The target is phosphoenolpyruvate synthase, or a portion of that enzyme. Its site offers two strands for backbone pairing, flanked by helices bearing many nonpolar side chains.

Target sequence: MSESFRDCFALECEAVKRVRNDMGLTNVEIMVPFVRTVAQAKAVVEELERQGLKRGENGLKLIMMCEIPSNALLAEQFLEYFDGFSIGSNDMTQLALGLDRDSGVVSELFDERNDAVKALLSMAIRAAKKQGKYVGICGQGPSDHEDFAAWLMEEGIDSLSLNPDTVVQTWLGLAELNK

Starting design, a 65-residue minibinder: RIERIAEVFEAAARLIEEATGEEVLVSEQEVIDLRRGRIEVEVIARRVNPSDPALEISAREPIRN

Structure prediction before any mutation:
Amino acid sequence: MSESFRDCFALECEAVKRVRNDMGLTNVEIMVPFVRTVAQAKAVVEELERQGLKRGENGLKLIMMCEIPSNALLAEQFLEYFDGFSIGSNDMTQLALGLDRDSGVVSELFDERNDAVKALLSMAIRAAKKQGKYVGICGQGPSDHEDFAAWLMEEGIDSLSLNPDTVVQTWLGLAELNK
Amino acid sequence: RIERIAEVFEAAARLIEEATGEEVLVSEQEVIDLRRGRIEVEVIARRVNPSDPALEISAREPIRN
Repeated sequence: MSESFRDCFALECEAVKRVRNDMGLTNVEIMVPFVRTVAQAKAVVEELERQGLKRGENGLKLIMMCEIPSNALLAEQFLEYFDGFSIGSNDMTQLALGLDRDSGVVSELFDERNDAVKALLSMAIRAAKKQGKYVGICGQGPSDHEDFAAWLMEEGIDSLSLNPDTVVQTWLGLAELNK
Repeated sequence: RIERIAEVFEAAARLIEEATGEEVLVSEQEVIDLRRGRIEVEVIARRVNPSDPALEISAREPIRN
């Protein structure tokens, strides 16, 4: 673990503690992005505890970004350390399909509705639902594709982060399907 | 109240930027909470660095609250 990482991490932890404890915003949650392995998940949670941020203390929730295929494949193990998932469907798609950033040709293959991506998302959603834990999604896919949002709702997604332009339209579309 | 949360997150972002030299983005988006059947506003502060793990902080408030 690099010295730069420890300094930055400690400062982020102090900012969280100030916001929650000193300013009283106890609905503030921590999200941990790009956790690659279960061992890394354990290490991060243990370091958060050393910094004074214990999961469950004063209502603290720890959410892991589910954005790497390993997160879906080992979802139950990752969820031992977290209160839920926030799915990063853009990164999941990029990594599942082996797409490099900034290639013009590769960008044409980017499709969050690809069956391989859906298989991974289904694994993550089902694992979280089985354990009674939160699973939401952030990213442009549900905003851009109402059929994707509908599919996520059928799988049991708990929340959809959307562009403000599309929220009402998506809500109305989902209400029709959820009859 | 969401404006106050955004102000607090902007202050936290500035502190982190000064200490790390890395840019921190504060953003807002709307969330459909399907379990509760309501729309919320979410404020997120995160580093714009694609490298090694960092923390993101977030808070959600119901729009009709």

All structures and binding outcomes here are computed predictions, and none comes from an experiment. Each variant is made from, and compared with, the best design so far, called the incumbent. Changes are always in the binder.

Do Arg1→Leu, Asp33→Ser and Ala54→Pro strengthen the binder's predicted hold on the target? Arg1 has no lasting contact, strand residue Asp33 grazes target Asp158 and Ser159, and loop residue Ala54 brushes target Glu12, Met31 and Pro33.

Result: No, predicted binding gets weaker. The variant cannot be placed reliably on the target, and the faint original contacts do not explain why.

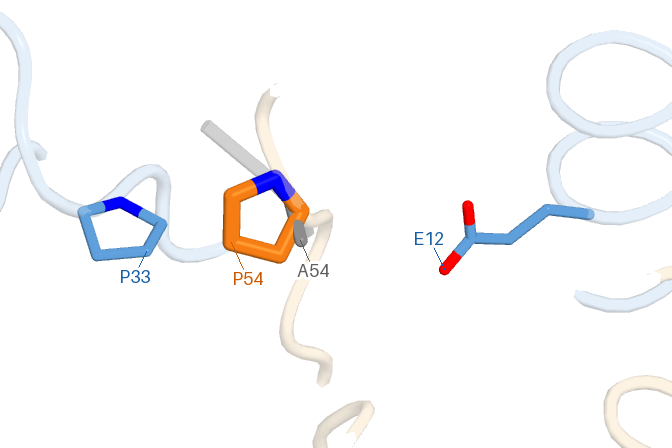
Ala54→Pro, with the old side chain in gray, the new one in orange, and target Glu12 and Pro33 in blue. Throughout, dashed lines are the polar contacts of just the one model drawn; the discussion ignores those that don't recur across predictions.

Is a variant with Glu30→Lys, Ala54→Pro and Arg60→Ala predicted to bind more tightly or more loosely? In the first strand, Glu30 pairs its backbone with target Leu162 and touches Pro164 and Val167. In the third, Arg60 hydrogen-bonds to target Asn27, Tyr134 and Ser159.

Result: Far more loosely, by prediction, with no dependable bound structure. Losing arginine's hydrogen bonds may matter, but the charge reversal and the proline could also contribute.

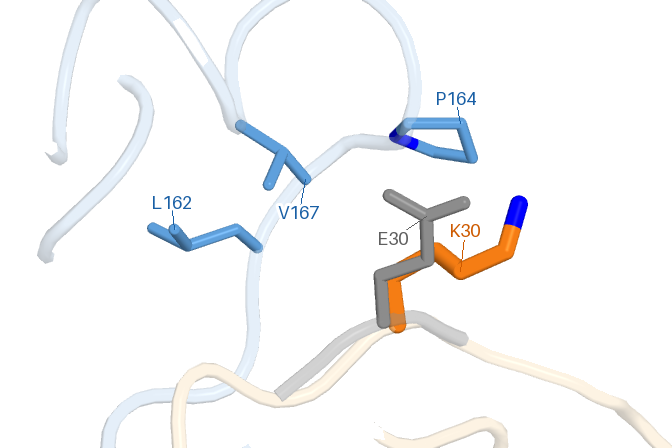
Glu30→Lys beside target Leu162, Pro164 and Val167.

What do Arg1→Ser, Glu56→Pro and Ile57→Asp mean for modelled target engagement? Arg1 is free, while in the third strand Glu56 pairs with the backbone of target Met31 and Ile57 rests on target Val16.

Result: Much weaker engagement is predicted, and the binder's placement becomes uncertain. Burying a charge against valine is probably costly, and proline may strain the strand.

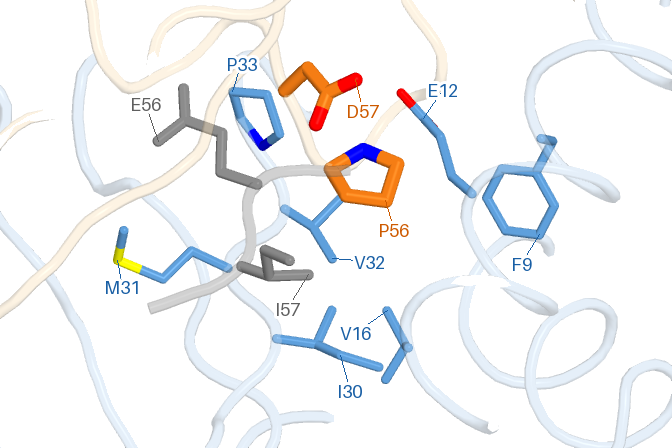
Glu56→Pro and Ile57→Asp, overlaid on the earlier pose, near target Val16, Met31 and Pro33.

Are Val8→Ala, Pro53→Leu and Ala54→Ser expected to give the target a stronger partner? Helix residue Val8 lies against target Val19, Met23 and Leu25. In the loop, Pro53 only skims target Phe5, and Ala54 has its light contacts.

Result: Yes, a stronger predicted partner, which becomes the incumbent. Leu53 settles against target Phe5 and Gln40, Ala8 keeps target Val19 and Met23, and Ser54 stays peripheral. Binder Phe9 and Ile57 also gain target Val19 and Val28, respectively. Leucine plausibly covers surface that proline cannot reach, though no change is tested alone.

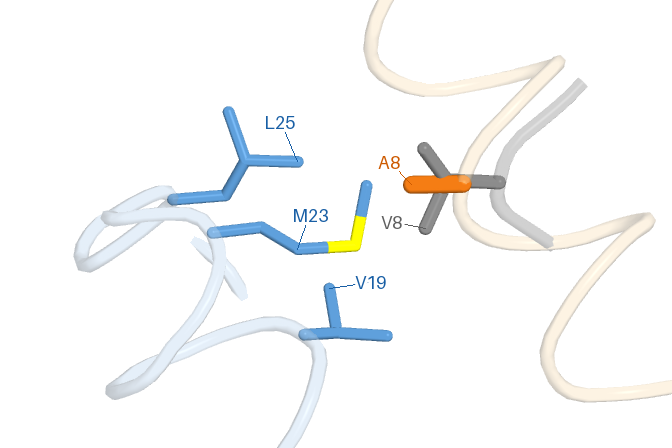
Val8→Ala facing target Val19, Met23 and Leu25.

Does Glu56→Ile weaken or strengthen predicted binding? Besides its backbone pairing, Glu56 lies across target Met31 and Pro33.

Result: It strengthens computed binding and is carried forward. Ile56 keeps the same contacts, while binder Leu53 gains target Val32, and binder Leu34 and Arg35 close on target Asp158. Isoleucine favors strand geometry and probably suits these nonpolar neighbors better than a charged glutamate does.

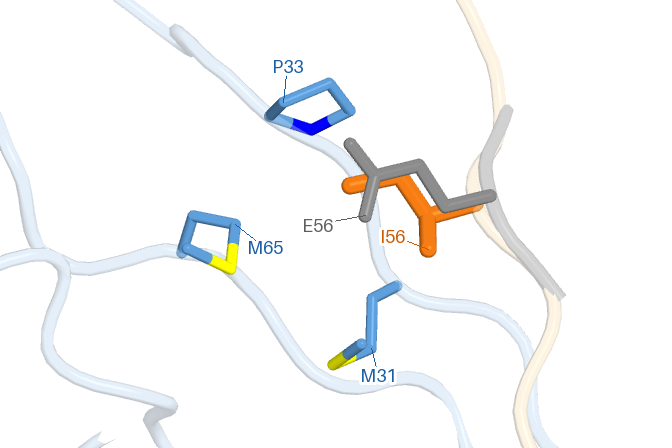
Glu56→Ile with target Met31, Pro33 and Met65.

Does Ile57→Phe improve computed binding? In the incumbent, this strand residue touches target Val16 and Val28.

Result: No, the prediction is roughly neutral, so the incumbent stays. The ring keeps target Val16 and reaches Glu12 and Ala15 but leaves Val28, while the binder's helix loses target Leu11 and Arg18. Gains and losses appear to cancel.

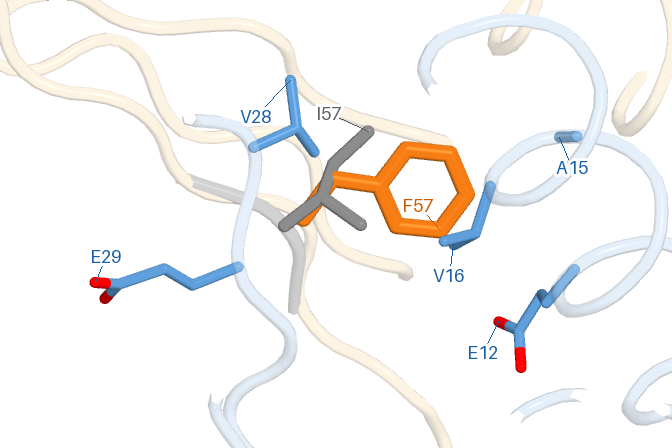
Ile57→Phe among target Glu12, Ala15, Val16 and Val28.

Do Ile39→Pro, Ser54→Ala and Ile57→Leu strengthen the modelled hold? Ile39, in the second strand, contacts target Val167. Ser54 grazes target Glu12, Val32 and Pro33, and Ile57 meets its two target valines.

Result: No, predicted binding stays about where it was, and the changes are dropped. Pro39 meets target Trp171, Leu57 keeps Val16, and Ala54 remains marginal. Binder Arg35 loses both a salt bridge to target Asp158 and a close approach to the like-charged Lys129. The tie suggests that serine is not essential at position 54.

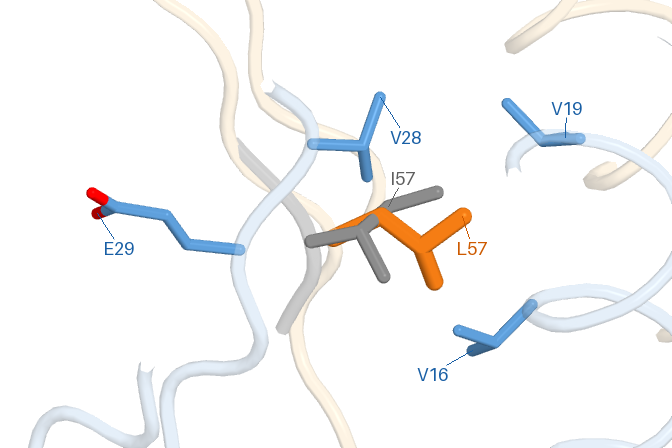
Ile57→Leu near target Val16, Val19 and Val28.

With Asp33→Ser, Arg35→Asn and Arg46→Ser, is predicted binding tighter or looser than the incumbent's? Loop residue Arg35 forms that salt bridge with target Asp158, whereas Asp33 only brushes target Asp158 and Ser159, and strand residue Arg46 skims target Pro33.

Result: Looser, as modelled. Asn35 touches target Ser159, Ser33 grazes target Leu160 to Leu162, and Ser46 has no stable partner. Binder Arg60 also loses its bond to target Ser159. The missing salt bridge is probably not the whole explanation, since the preceding variant loses it without a net cost.

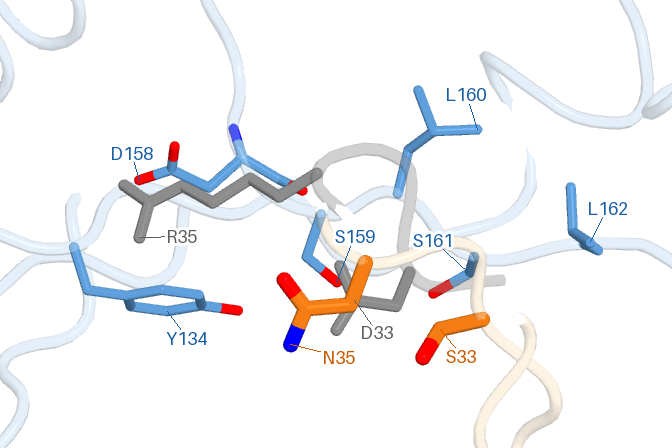
Arg35→Asn and Asp33→Ser, with the old binder overlaid on the new pose, near target Tyr134, Asp158 and Ser159.

How do Arg4→Gln, Leu55→Glu and Ser58→Ala affect computed engagement? Helix residue Arg4 bonds to the backbone of target Met23, loop residue Leu55 nestles among target Phe9, Glu12 and Leu48, and strand residue Ser58 pairs with target Glu29.

Result: Weaker engagement is expected. Gln4 loses the hydrogen bond, while Ala58 preserves the backbone pairing. Glu55 gains a bond to the backbone of target Cys13, but leaves Leu48 and sits close to Glu12. Repulsion between the two glutamates is a likely contributor.

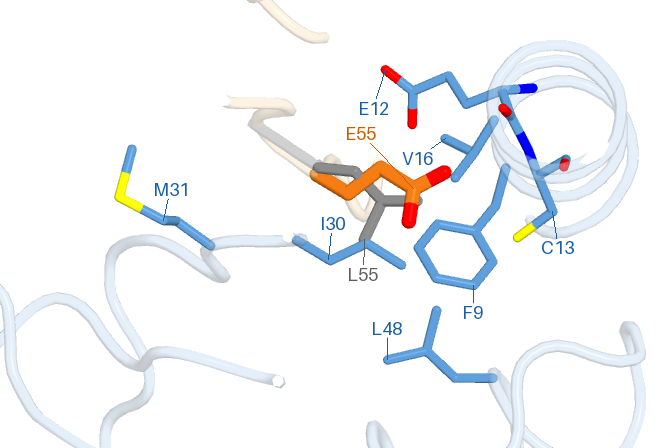
Leu55→Glu among target Phe9, Glu12, Cys13 and Leu48.

Would Leu15→Gln, Leu34→Trp and Ile39→Val be expected to make a stronger partner? Helix residue Leu15 leans on target Arg18, loop residue Leu34 fits against target Met153, Ile157 and Asp158, and Ile39 touches target Val167.

Result: No, a weaker one is predicted. Gln15 hydrogen-bonds to target Arg18, but Val39 loses contact, and Trp34 retains only target Met153 and a backbone bond to Asp158. Tryptophan may be too bulky for the space leucine fills, although its effect is not isolated.

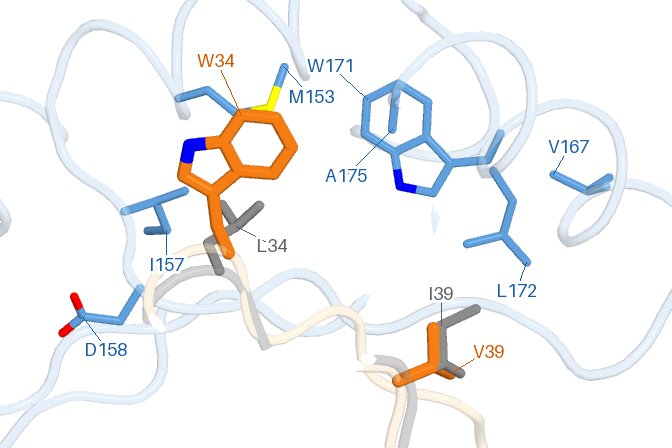
Leu34→Trp and Ile39→Val with target Met153, Ile157, Asp158 and Val167.

Does Leu34→Lys, alone at that same loop site, weaken or strengthen modelled binding?

Result: It weakens predicted binding. Lys34 still touches target Met153 and Asp158 and adds a hydrogen bond to the Met153 backbone, but loses Ile157. The new bond apparently does not repay the cost of putting a charge where a branched hydrocarbon fits.

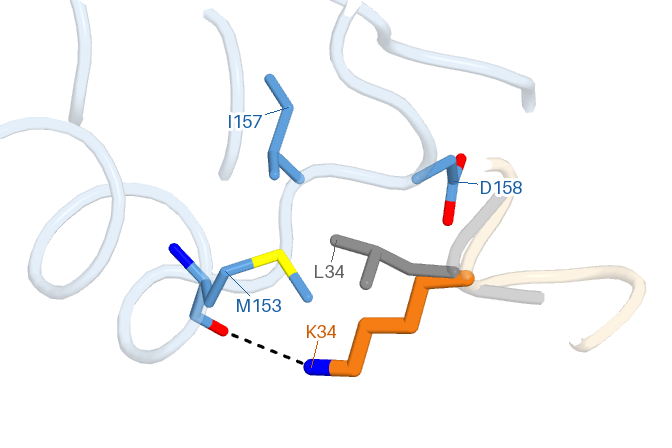
Leu34→Lys beside target Met153, Ile157 and Asp158.

Do Ile39→Arg, Leu53→Ile and Ile56→Pro improve predicted binding? Ile39 meets target Val167, Leu53 now lies among target Phe5, Val32 and Val44, and Ile56 covers target Met31 and Pro33.

Result: No, they make computed binding worse. Arg39 and Pro56 keep their predecessors' contacts, including a backbone bond to target Met31, but Ile53 merely grazes the target. Isoleucine's earlier branching may fit poorly here, and proline may carry a cost that the contacts do not show.

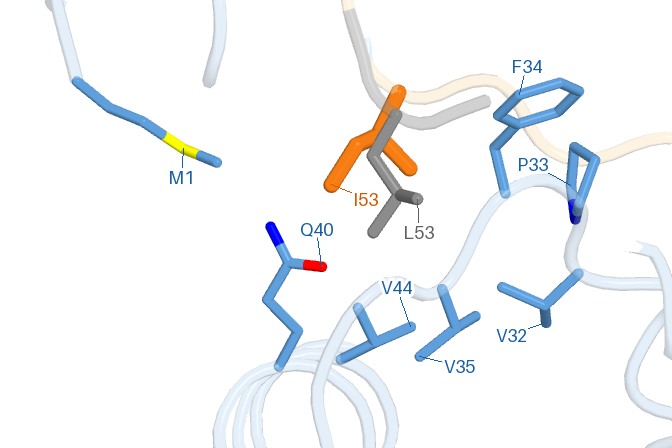
Leu53→Ile near target Val32, Gln40 and Val44.

Does Leu15→Val strengthen the binder's computed hold? The leucine extends from the helix to target Arg18.

Result: No, predicted binding is about level, and the incumbent stays. The shorter valine makes no lasting contact, which suggests that touching target Arg18 adds little.

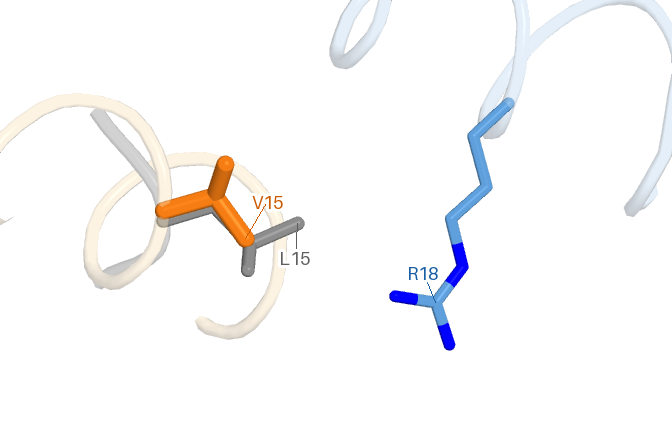
Leu15→Val opposite target Arg18.

Is a variant carrying Ala8→Tyr, Glu30→Pro and Arg46→Tyr expected to bind more tightly or more loosely? Ala8 touches target Met23, Glu30 pairs with target Leu162 and meets Val167, and Arg46 brushes target Pro33.

Result: More loosely, in the prediction. Tyr8 adds target Leu25, Pro30 keeps a backbone bond and adds packing against target Leu162 and Pro164, and Tyr46 is unengaged. Binder Leu34 and Arg35 lose contacts with target Asp158, hinting at a shifted loop, but the contacts do not single out a cause.

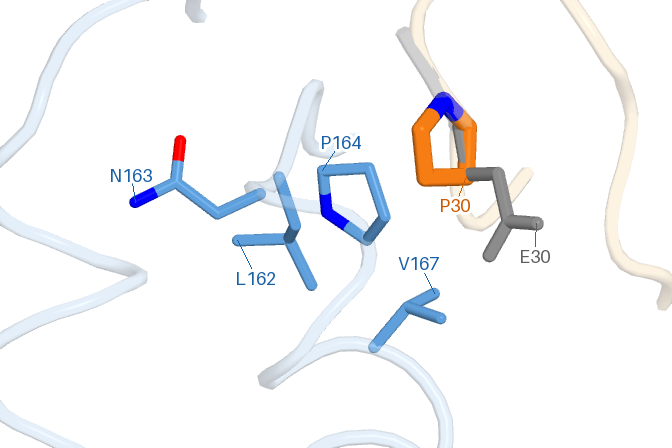
Glu30→Pro beside target Leu162, Asn163, Pro164 and Val167.

What follows for modelled engagement from Ile32→Ser, Ile39→Tyr and Ser54→Tyr? First-strand residue Ile32 pairs with target Leu160 and presses against Leu162 and Trp171. Ile39 touches target Val167, and Ser54 sits at the rim.

Result: Far weaker engagement is predicted, with no trustworthy bound arrangement. Small, polar serine probably cannot replace isoleucine in that nonpolar patch, though either bulky tyrosine could also interfere.

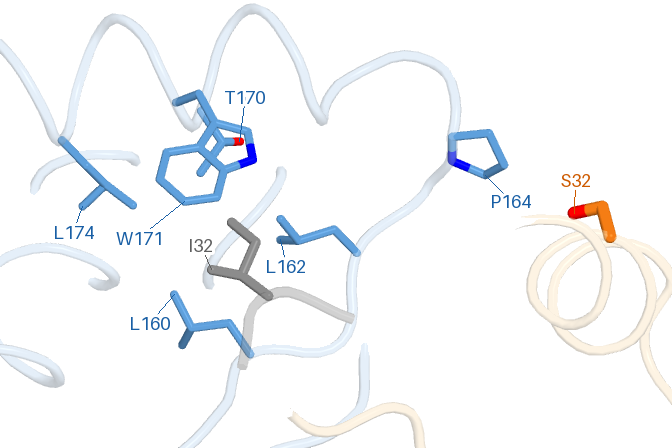
Ile32→Ser, overlaid on the earlier pose, near target Leu160, Leu162 and Trp171.

Are Ile39→Arg, Val41→Ser and Ile57→Met expected to give the target a stronger partner? Ile39 contacts target Val167, its strand neighbor Val41 has no regular contact, and Ile57 lies on target Val16 and Val28.

Result: Yes, a stronger partner by prediction, and it becomes the incumbent. Arg39 reaches target Leu174, Ser41 remains off the interface, Met57 keeps target Val16, and binder Leu55 gains target Cys13. Flexible methionine may ease the fit, but the contacts give no clear explanation, and Arg39 also appears in a variant that fares worse.

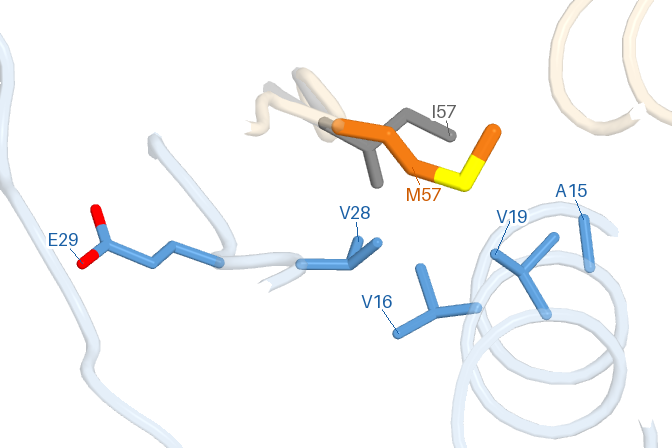
Ile57→Met among target Ala15, Val16, Val19 and Val28.

This variant is the best overall, with predicted binding far better than the starting design's. It carries Val8→Ala, Ile39→Arg, Val41→Ser, Pro53→Leu, Ala54→Ser, Glu56→Ile and Ile57→Met.

Final sequence: RIERIAEAFEAAARLIEEATGEEVLVSEQEVIDLRRGRRESEVIARRVNPSDLSLIMSAREPIRN

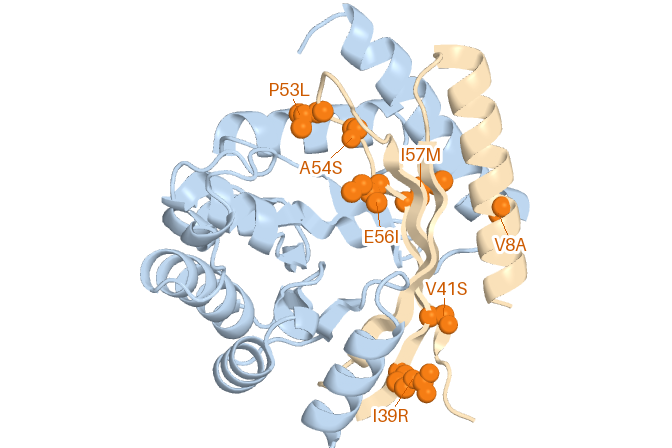
The final complex, with the target in pale blue, the binder in pale orange, and side chains that differ from the start as orange spheres.

The predictions favor a binder that pairs with both target strands. Binder positions 30, 32 and 34 make backbone bonds to target Leu162, Leu160 and Asp158, while positions 56 and 58 pair with target Met31 and Glu29.

Around this framework they favor medium-sized nonpolar side chains. The clearest evidence, from single changes, supports isoleucine over glutamate at binder position 56 and leucine over lysine at 34. Combined changes suggest isoleucine at 32 and leucine at 53 and 55. Position 57 accepts several nonpolar shapes against target Val16, and position 15 tolerates a shorter side chain. The best design also keeps polar links from binder Arg4 to target Met23, Arg47 to target Glu12, and Arg60 to target Tyr134 and Ser159.

The predictions argue against lysine at binder position 34. Less certainly, because these changes come in groups, they disfavor tryptophan there, serine at 32, acidic residues at 55 and 57, proline at 30, 54 or 56, and removal of the arginines at 35 and 60.